# Changing an antibody against a Ralstonia LuxR-type protein

The target is an HTH luxR-type domain-containing protein from Ralstonia.

Target sequence: MLAERSPLAQLQERLAPHESRVLHLLLTEAAEKQIAEQLGLAISTTHSYITNVYRKFGVRGRAGLMSLWLKEMQNR

Starting antibody Fv, numbered sequentially along each chain: VH: QVQLQETGGGLVQPGGSMKISCVTSGFTFSDYVMSWVRQSPGKGLEWVAEINTELSGGTTYYAPSVKGRFTVSRDDSQNMVYLQMNNLRAEDTGIYYCAQIDTEIWAMDYWGQGTTVTVSS VL: DIVLTQTPLTLPVSPGQRATISCRASQSLDELDGNYFNWYQQKPGQPPKLLVHAISNLASGVPARFSGSGSGTDFTLTIHPVEPEDFATYYCQQMSEFTVTFGGGTKLEIK

The predicted pose of the binder on its target:
Amino acid sequence: MLAERSPLAQLQERLAPHESRVLHLLLTEAAEKQIAEQLGLAISTTHSYITNVYRKFGVRGRAGLMSLWLKEMQNR
Amino acid sequence: QVQLQETGGGLVQPGGSMKISCVTSGFTFSDYVMSWVRQSPGKGLEWVAEINTELSGGTTYYAPSVKGRFTVSRDDSQNMVYLQMNNLRAEDTGIYYCAQIDTEIWAMDYWGQGTTVTVSS
Amino acid sequence: DIVLTQTPLTLPVSPGQRATISCRASQSLDELDGNYFNWYQQKPGQPPKLLVHAISNLASGVPARFSGSGSGTDFTLTIHPVEPEDFATYYCQQMSEFTVTFGGGTKLEIK
Repeated sequence: MLAERSPLAQLQERLAPHESRVLHLLLTEAAEKQIAEQLGLAISTTHSYITNVYRKFGVRGRAGLMSLWLKEMQNR
Repeated sequence: QVQLQETGGGLVQPGGSMKISCVTSGFTFSDYVMSWVRQSPGKGLEWVAEINTELSGGTTYYAPSVKGRFTVSRDDSQNMVYLQMNNLRAEDTGIYYCAQIDTEIWAMDYWGQGTTVTVSS
Repeated sequence: DIVLTQTPLTLPVSPGQRATISCRASQSLDELDGNYFNWYQQKPGQPPKLLVHAISNLASGVPARFSGSGSGTDFTLTIHPVEPEDFATYYCQQMSEFTVTFGGGTKLEIK
């Protein structure tokens, strides 16, 4: 079966497992410290993962990232 | 070798419309955020518009001075970015550059040579 | 919107001397999520060229005589020593979450 997926779903599938976990937590508005605690990571490692997620989605920060999902929700 | 080339500029009357284009090569266009920056005679640089990748929904952002009048779009199958400019004003006169935004550093690292748009009665 | 104010507008210097260009933001950039600060060089008849990104990081191929610094509202580009090929116009730029703005430019001229 070859169903056309949403652009954001396709991009999510390109994420490494740790990036997918970070993305999920970013979308819950968890603070960076909370993300680090939940994932058992150092703050600096967590920051790098967050920055990589932003880069892959073409956004500069969380407000931009969340706006992509708000647009996606409107189209569902 | 990265190349960007703008085309479609020219003379247009106030209130008129114009569409300019940017053709790109030498990089995987579909992976990049693209932007339009203009430069008026005797003035500096002004950011006009930005468009995200199609996988990120092709989300667009605009400078307040052009929002509602200008529309940026892209066609990844042709490696093209466009700027539709409506209800043009004298203040829109300038050289229009397309630029590639490097999302690892968040800077405009490659620019075209520009196309000139003149809005004059 | 964040306004960037560059000073001076014109900076006459002799080759071999030090040039200092200032860019002031209308609000602190330290408090903005997703904010980036860059410098560009532009010569007549050419598009801008990236010079410095992330305040102080030199773009590829940019010589070490260029340096960027700053924080908050105050940012500086320094050229030392100035070489003949450095006479050009310099622009600061900030990228925020949803907007990009440039400074008004500083023209570095031979004295």

All structures here are computed models, so every binding outcome is a prediction rather than a measurement.

## Around target R60

Q: Light E97 hydrogen-bonds with target R60 and the backbone of G61, A63 and G64. What does E to M at position 97 do?

A: The modelled interface deteriorates, and the starting antibody remains the working design. Methionine only rests against A63, probably because it cannot replace the carboxylate's hydrogen bonds.

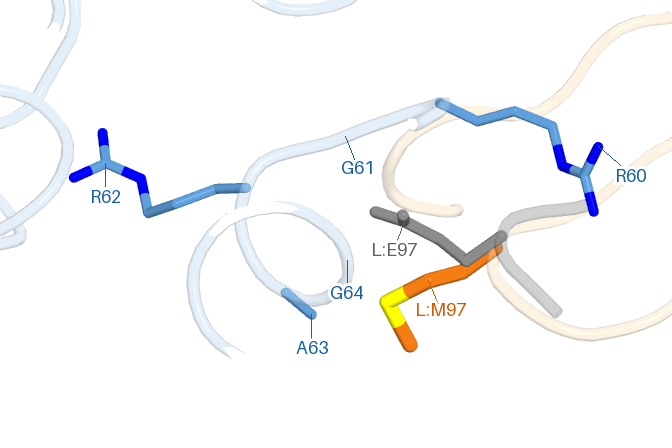
Light E to M at position 97 beside target R60 to G64, with the old side chain gray, the new one orange and target residues blue. Here and below, any dashes link polar atoms that lie close in one sampled model; some don't hold up in repeat predictions, and the text doesn't count them.

Q: Heavy E50 forms a salt bridge with target R60. How does E to W at position 50 fare?

A: It is predicted to diminish binding greatly and is dropped. No reliable pose emerges; lost charge pairing and added bulk are both plausible causes.

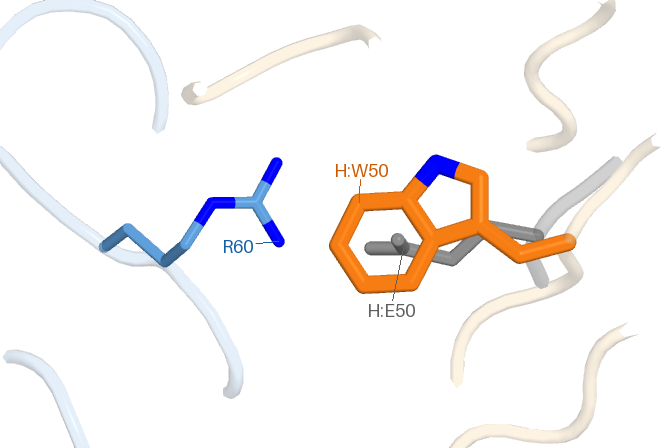
Heavy E to W at position 50, with target R60.

## Along target R55 to G58

Q: Heavy S56 hydrogen-bonds to the backbone of target F57, while heavy G58 has no steady contact. What follows S to F at position 56 with G to D at position 58?

A: The modelled interface deteriorates sharply, leaving no dependable pose, and both changes are discarded. Phenylalanine may crowd the site, but aspartate could also be responsible.

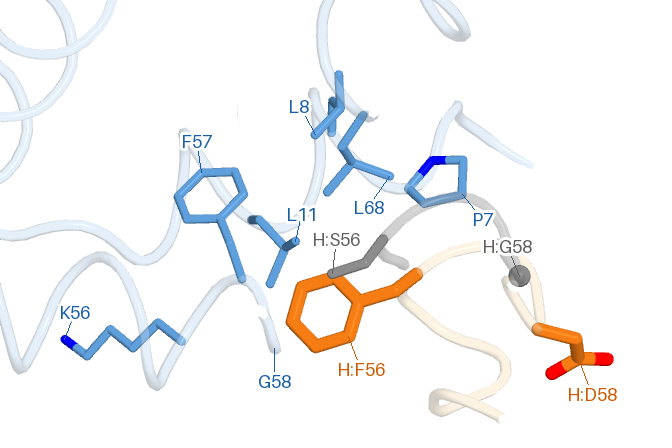
Heavy S to F at position 56 and G to D at position 58, near target F57 and L68.

Q: What if those same heavy residues change S to T at position 56 and G to A at position 58?

A: Predicted binding holds about steady, and neither is kept. Threonine trades the hydrogen bond for packing against target F57 and L68, while alanine finds no lasting partner. Smaller side chains seem easier to accommodate here.

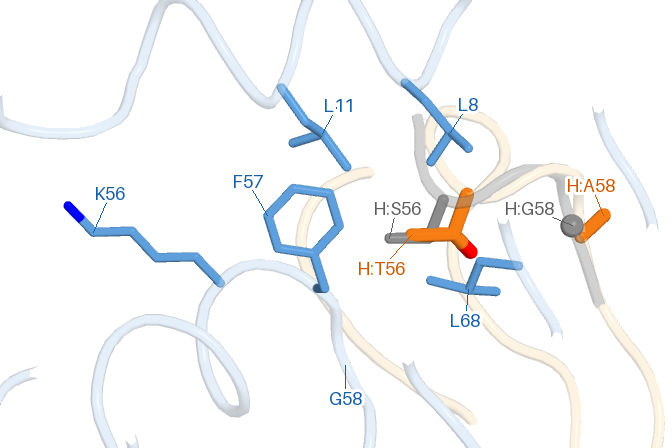
Heavy S to T at position 56 and G to A at position 58, near target F57 and L68.

Q: Heavy E104 lies against target R55 in a salt bridge; light L32 has no regular contact. What comes of heavy E to G at position 104 with light L to G at position 32?

A: The modelled interface improves, and both changes enter the working design. The salt bridge goes, as does light E97's bond to target R60. However, heavy T103 now meets target R55 and hydrogen-bonds to its backbone, and light D33 reaches target G61. Either glycine may let its neighbours settle closer.

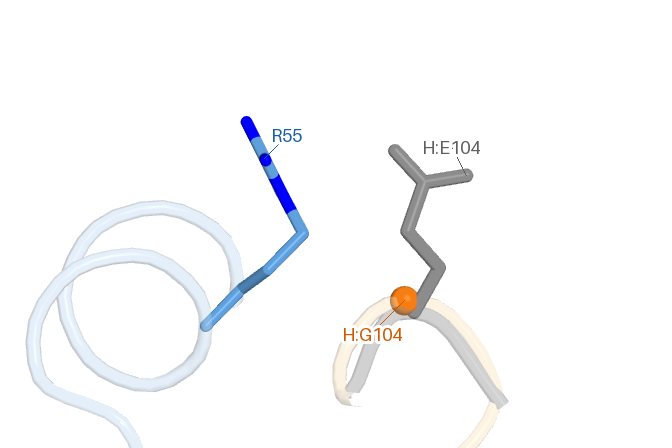
Heavy E to G at position 104, with target R55.

Q: Heavy V33 touches target G58, and heavy T103 holds target R55. What about V to L at position 33 with T to S at position 103?

A: This mutant is predicted to boost binding and becomes the working design. Both positions keep the same contacts, which leaves the gain unexplained.

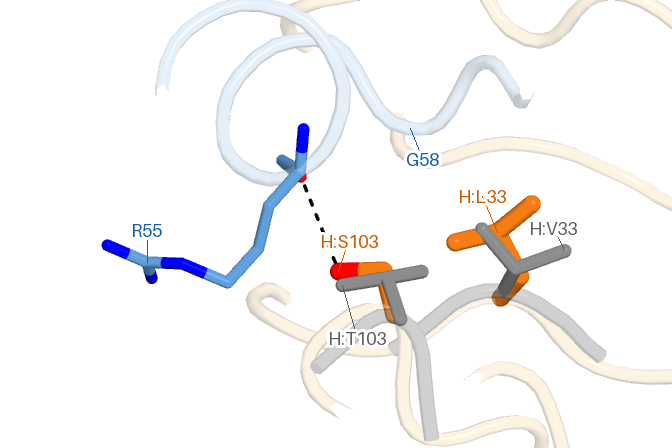
Heavy V to L at position 33 and T to S at position 103, with target R55 and G58.

## The target helices and the adjoining loop

Q: Heavy G57 has no consistent target partner. What is the effect of G to L at position 57?

A: The modelled interface improves, so the change is carried forward. Leucine nestles against target P7, L8, K71 and E72, and its backbone hydrogen-bonds to K71. Bridging these helices probably outweighs weakened contacts from heavy T59 and Y61.

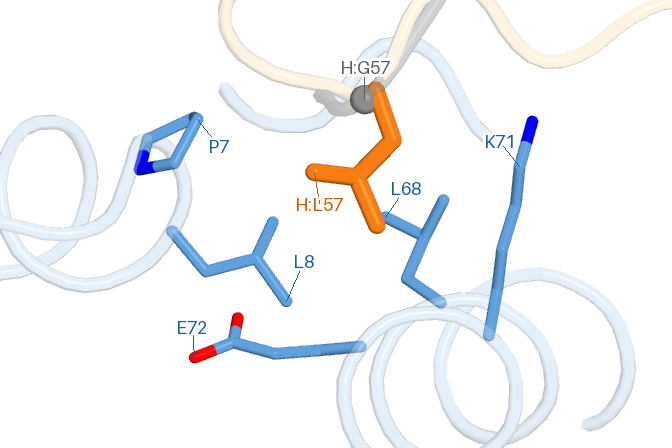
Heavy G to L at position 57, among target P7, L8, K71 and E72.

Q: Heavy W106 covers target G58, V59 and R60, and light G34 shares a backbone hydrogen bond with R60. How does heavy W to D at position 106 with light G to E at position 34 turn out?

A: Predicted binding diminishes steeply, and the mutant, which cannot be reliably placed, is dropped. Likely causes include losing the broad aromatic surface or crowding a close backbone approach.

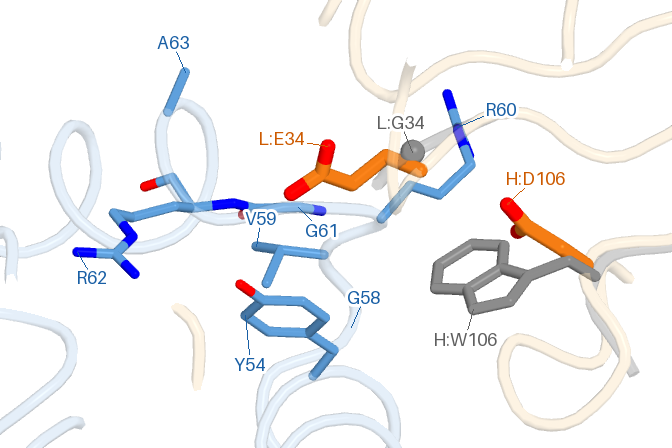
Heavy W to D at position 106 and light G to E at position 34, laid onto the earlier design's pose near target G58 to A63.

Q: Heavy E54 grazes target P7, and light N35 lacks a steady contact. What follows heavy E to Q at position 54 with light N to S at position 35?

A: The modelled interface is essentially unchanged, and neither is adopted. Glutamine still grazes P7 and serine stays unengaged, suggesting that both positions are peripheral.

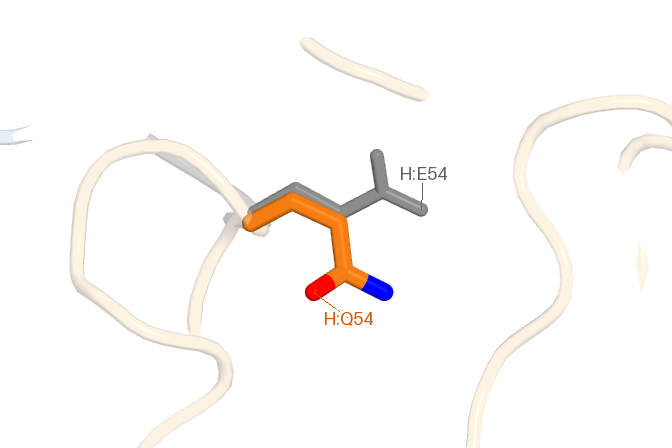
Heavy E to Q at position 54, with no target residue close enough to draw.

Q: Heavy T59 brushes target L68 and K71, while light Y36 leans on target R60. What do heavy T to G at position 59 and light Y to T at position 36 do?

A: They are predicted to diminish binding and are set aside. Glycine only brushes K71, and the new threonine loses touch with R60. Removing the ring beside that arginine may be the cost, though neither change is tested alone.

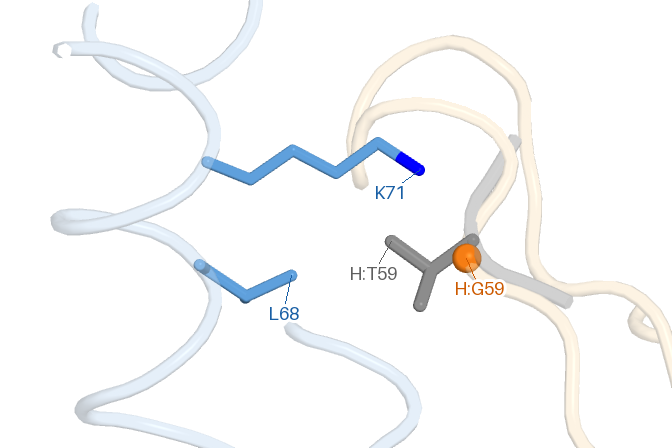
Heavy T to G at position 59, with target L68 and K71.

Q: Heavy L33 contacts target G58, and heavy L55 sits against target P7, Q10 and L11. What about L to M at position 33 with L to I at position 55?

A: The modelled interface deteriorates markedly, so both leucines stay. Methionine retains the G58 contact, but isoleucine loses Q10. Branching nearer the backbone may suit this helix poorly, although the contacts hardly explain so large a decline.

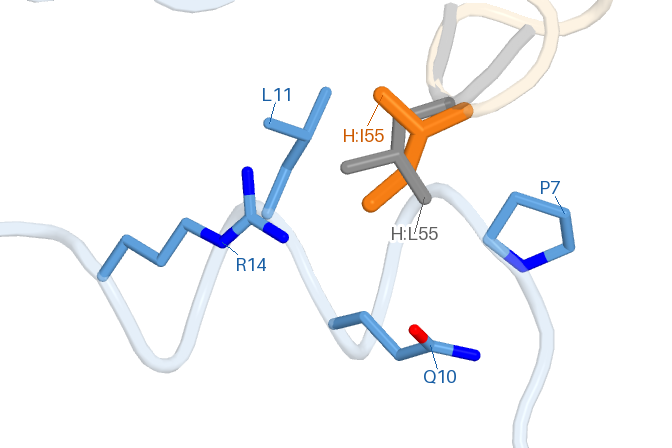
Heavy L to I at position 55, beside target P7, Q10, L11 and R14.

Q: Heavy T59 skims target L68 and K71, and light G34 bonds to the backbone of target R60. What results from heavy T to W at position 59 with light G to D at position 34?

A: A large loss of binding is predicted, and the mutant is discarded. Tryptophan presses against target S67, L68 and K71, but heavy S56 loses L68 and heavy L57 loses its bond to K71. Light D34 also lacks the bond to R60. The extra packing apparently cannot repay these losses.

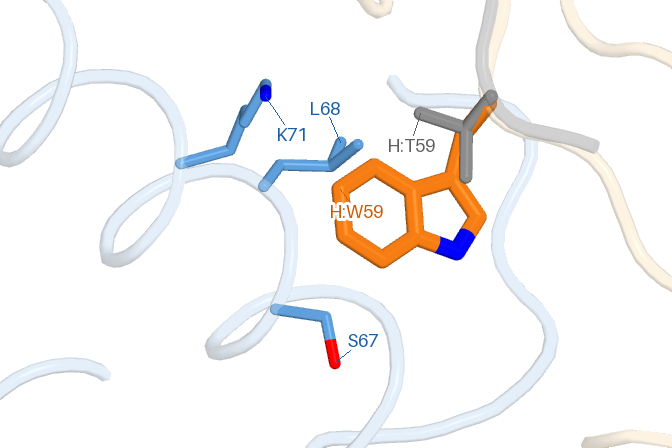
Heavy T to W at position 59, with target S67, L68 and K71.

Q: Heavy E54 only just reaches target P7. What does E to Q at position 54 do alone?

A: Predicted binding stays about level, and the working design stands. The contact remains marginal, so this charge seems unimportant.

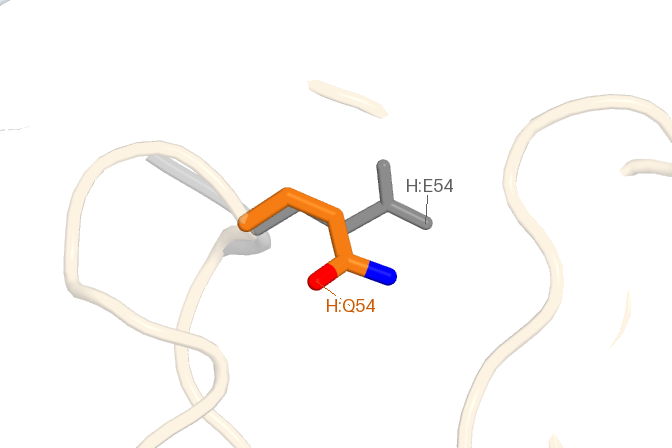
Heavy E to Q at position 54, with no target residue near enough to show.

## The heavy chain across target R55 to R60

Q: Heavy N52 hydrogen-bonds to the backbone of target F57 and G58, while heavy G104 scarcely meets target R55. How do N to S at position 52 and G to S at position 104 fare?

A: The modelled interface deteriorates severely, and neither is kept. Heavy S104 remains marginal, but heavy S52 loses the hydrogen bonds, and packing by heavy L33, S56 and S103 falls away. Serine is probably too short to replace the asparagine.

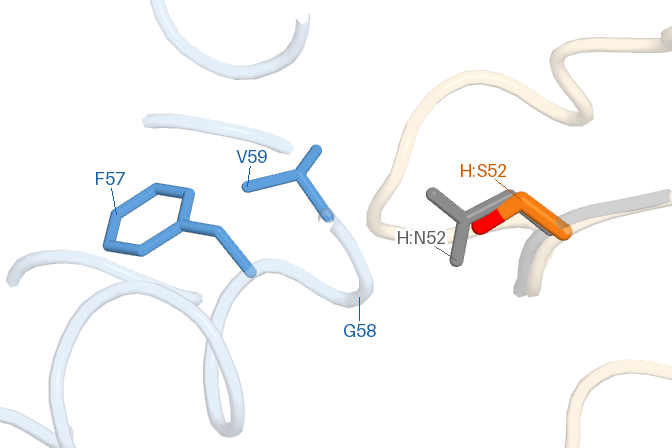
Heavy N to S at position 52, with target F57, G58 and V59.

Q: Heavy E50 pairs with target R60, and heavy L57 spans target P7, L8, K71 and E72. What follows E to W at position 50 with L to H at position 57?

A: The pair is predicted to diminish binding greatly and is dropped, with no trustworthy pose. The tryptophan did likewise alone, so histidine's effect cannot be judged.

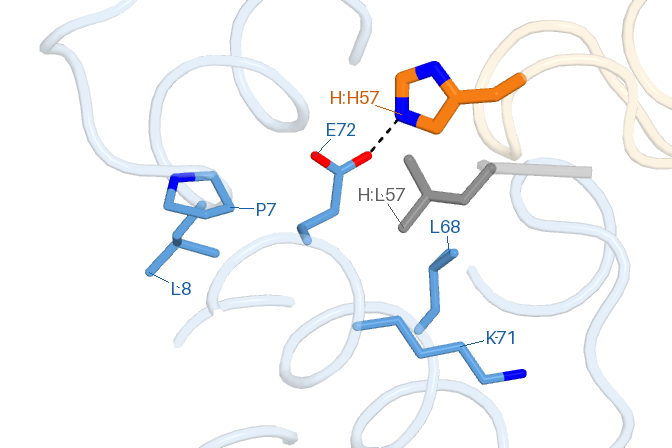
Heavy L to H at position 57, among target P7, L8, K71 and E72.

Q: Heavy G58 lightly touches target K71, and heavy S103 hydrogen-bonds to the backbone of target R55. What about G to W at position 58 with S to K at position 103?

A: The modelled interface deteriorates substantially, and both are rejected. Tryptophan finds no steady partner, while lysine touches R55 without the hydrogen bond. Heavy L33 and N52 also lose contacts, suggesting that added bulk disturbs the fit against the target loop.

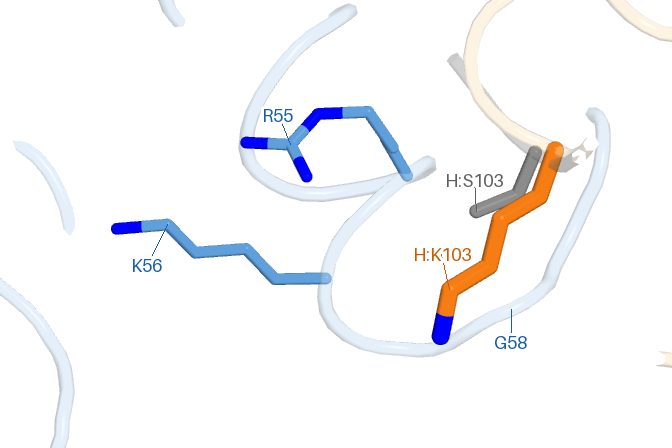
Heavy S to K at position 103, with target R55, K56 and G58.

## The whole interface

The best design carries heavy V to L at position 33, G to L at position 57, T to S at position 103 and E to G at position 104, plus light L to G at position 32. Together they are predicted to boost binding greatly over the start.

Final sequence: VH: QVQLQETGGGLVQPGGSMKISCVTSGFTFSDYLMSWVRQSPGKGLEWVAEINTELSLGTTYYAPSVKGRFTVSRDDSQNMVYLQMNNLRAEDTGIYYCAQIDSGIWAMDYWGQGTTVTVSS VL: DIVLTQTPLTLPVSPGQRATISCRASQSLDEGDGNYFNWYQQKPGQPPKLLVHAISNLASGVPARFSGSGSGTDFTLTIHPVEPEDFATYYCQQMSEFTVTFGGGTKLEIK

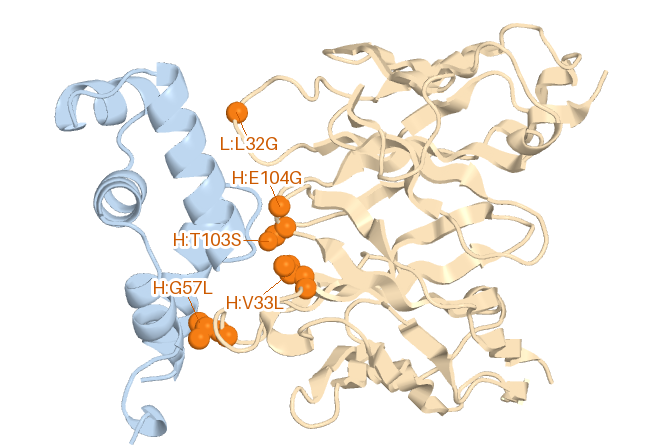
The final complex, with the target pale blue, the binder pale orange and side chains that differ from the start as orange spheres.

The predictions favor surrounding target R60 with an acid at heavy 50 and aromatic rings at heavy 106 and light 36. They also favor hydrogen bonds to the target backbone from heavy N52, a small hydroxyl side chain at heavy 103, light G34 and light E97. Leucines at heavy 55 and 57 suit the helices, and glycines at heavy 104 and light 32 are favored as a pair.

Many of these preferences rest on paired changes. With that caution, the models argue against removing the aromatic rings, giving up hydrogen bonds around the target loop, or placing bulky side chains at heavy 50, 56, 58, 59 or 103.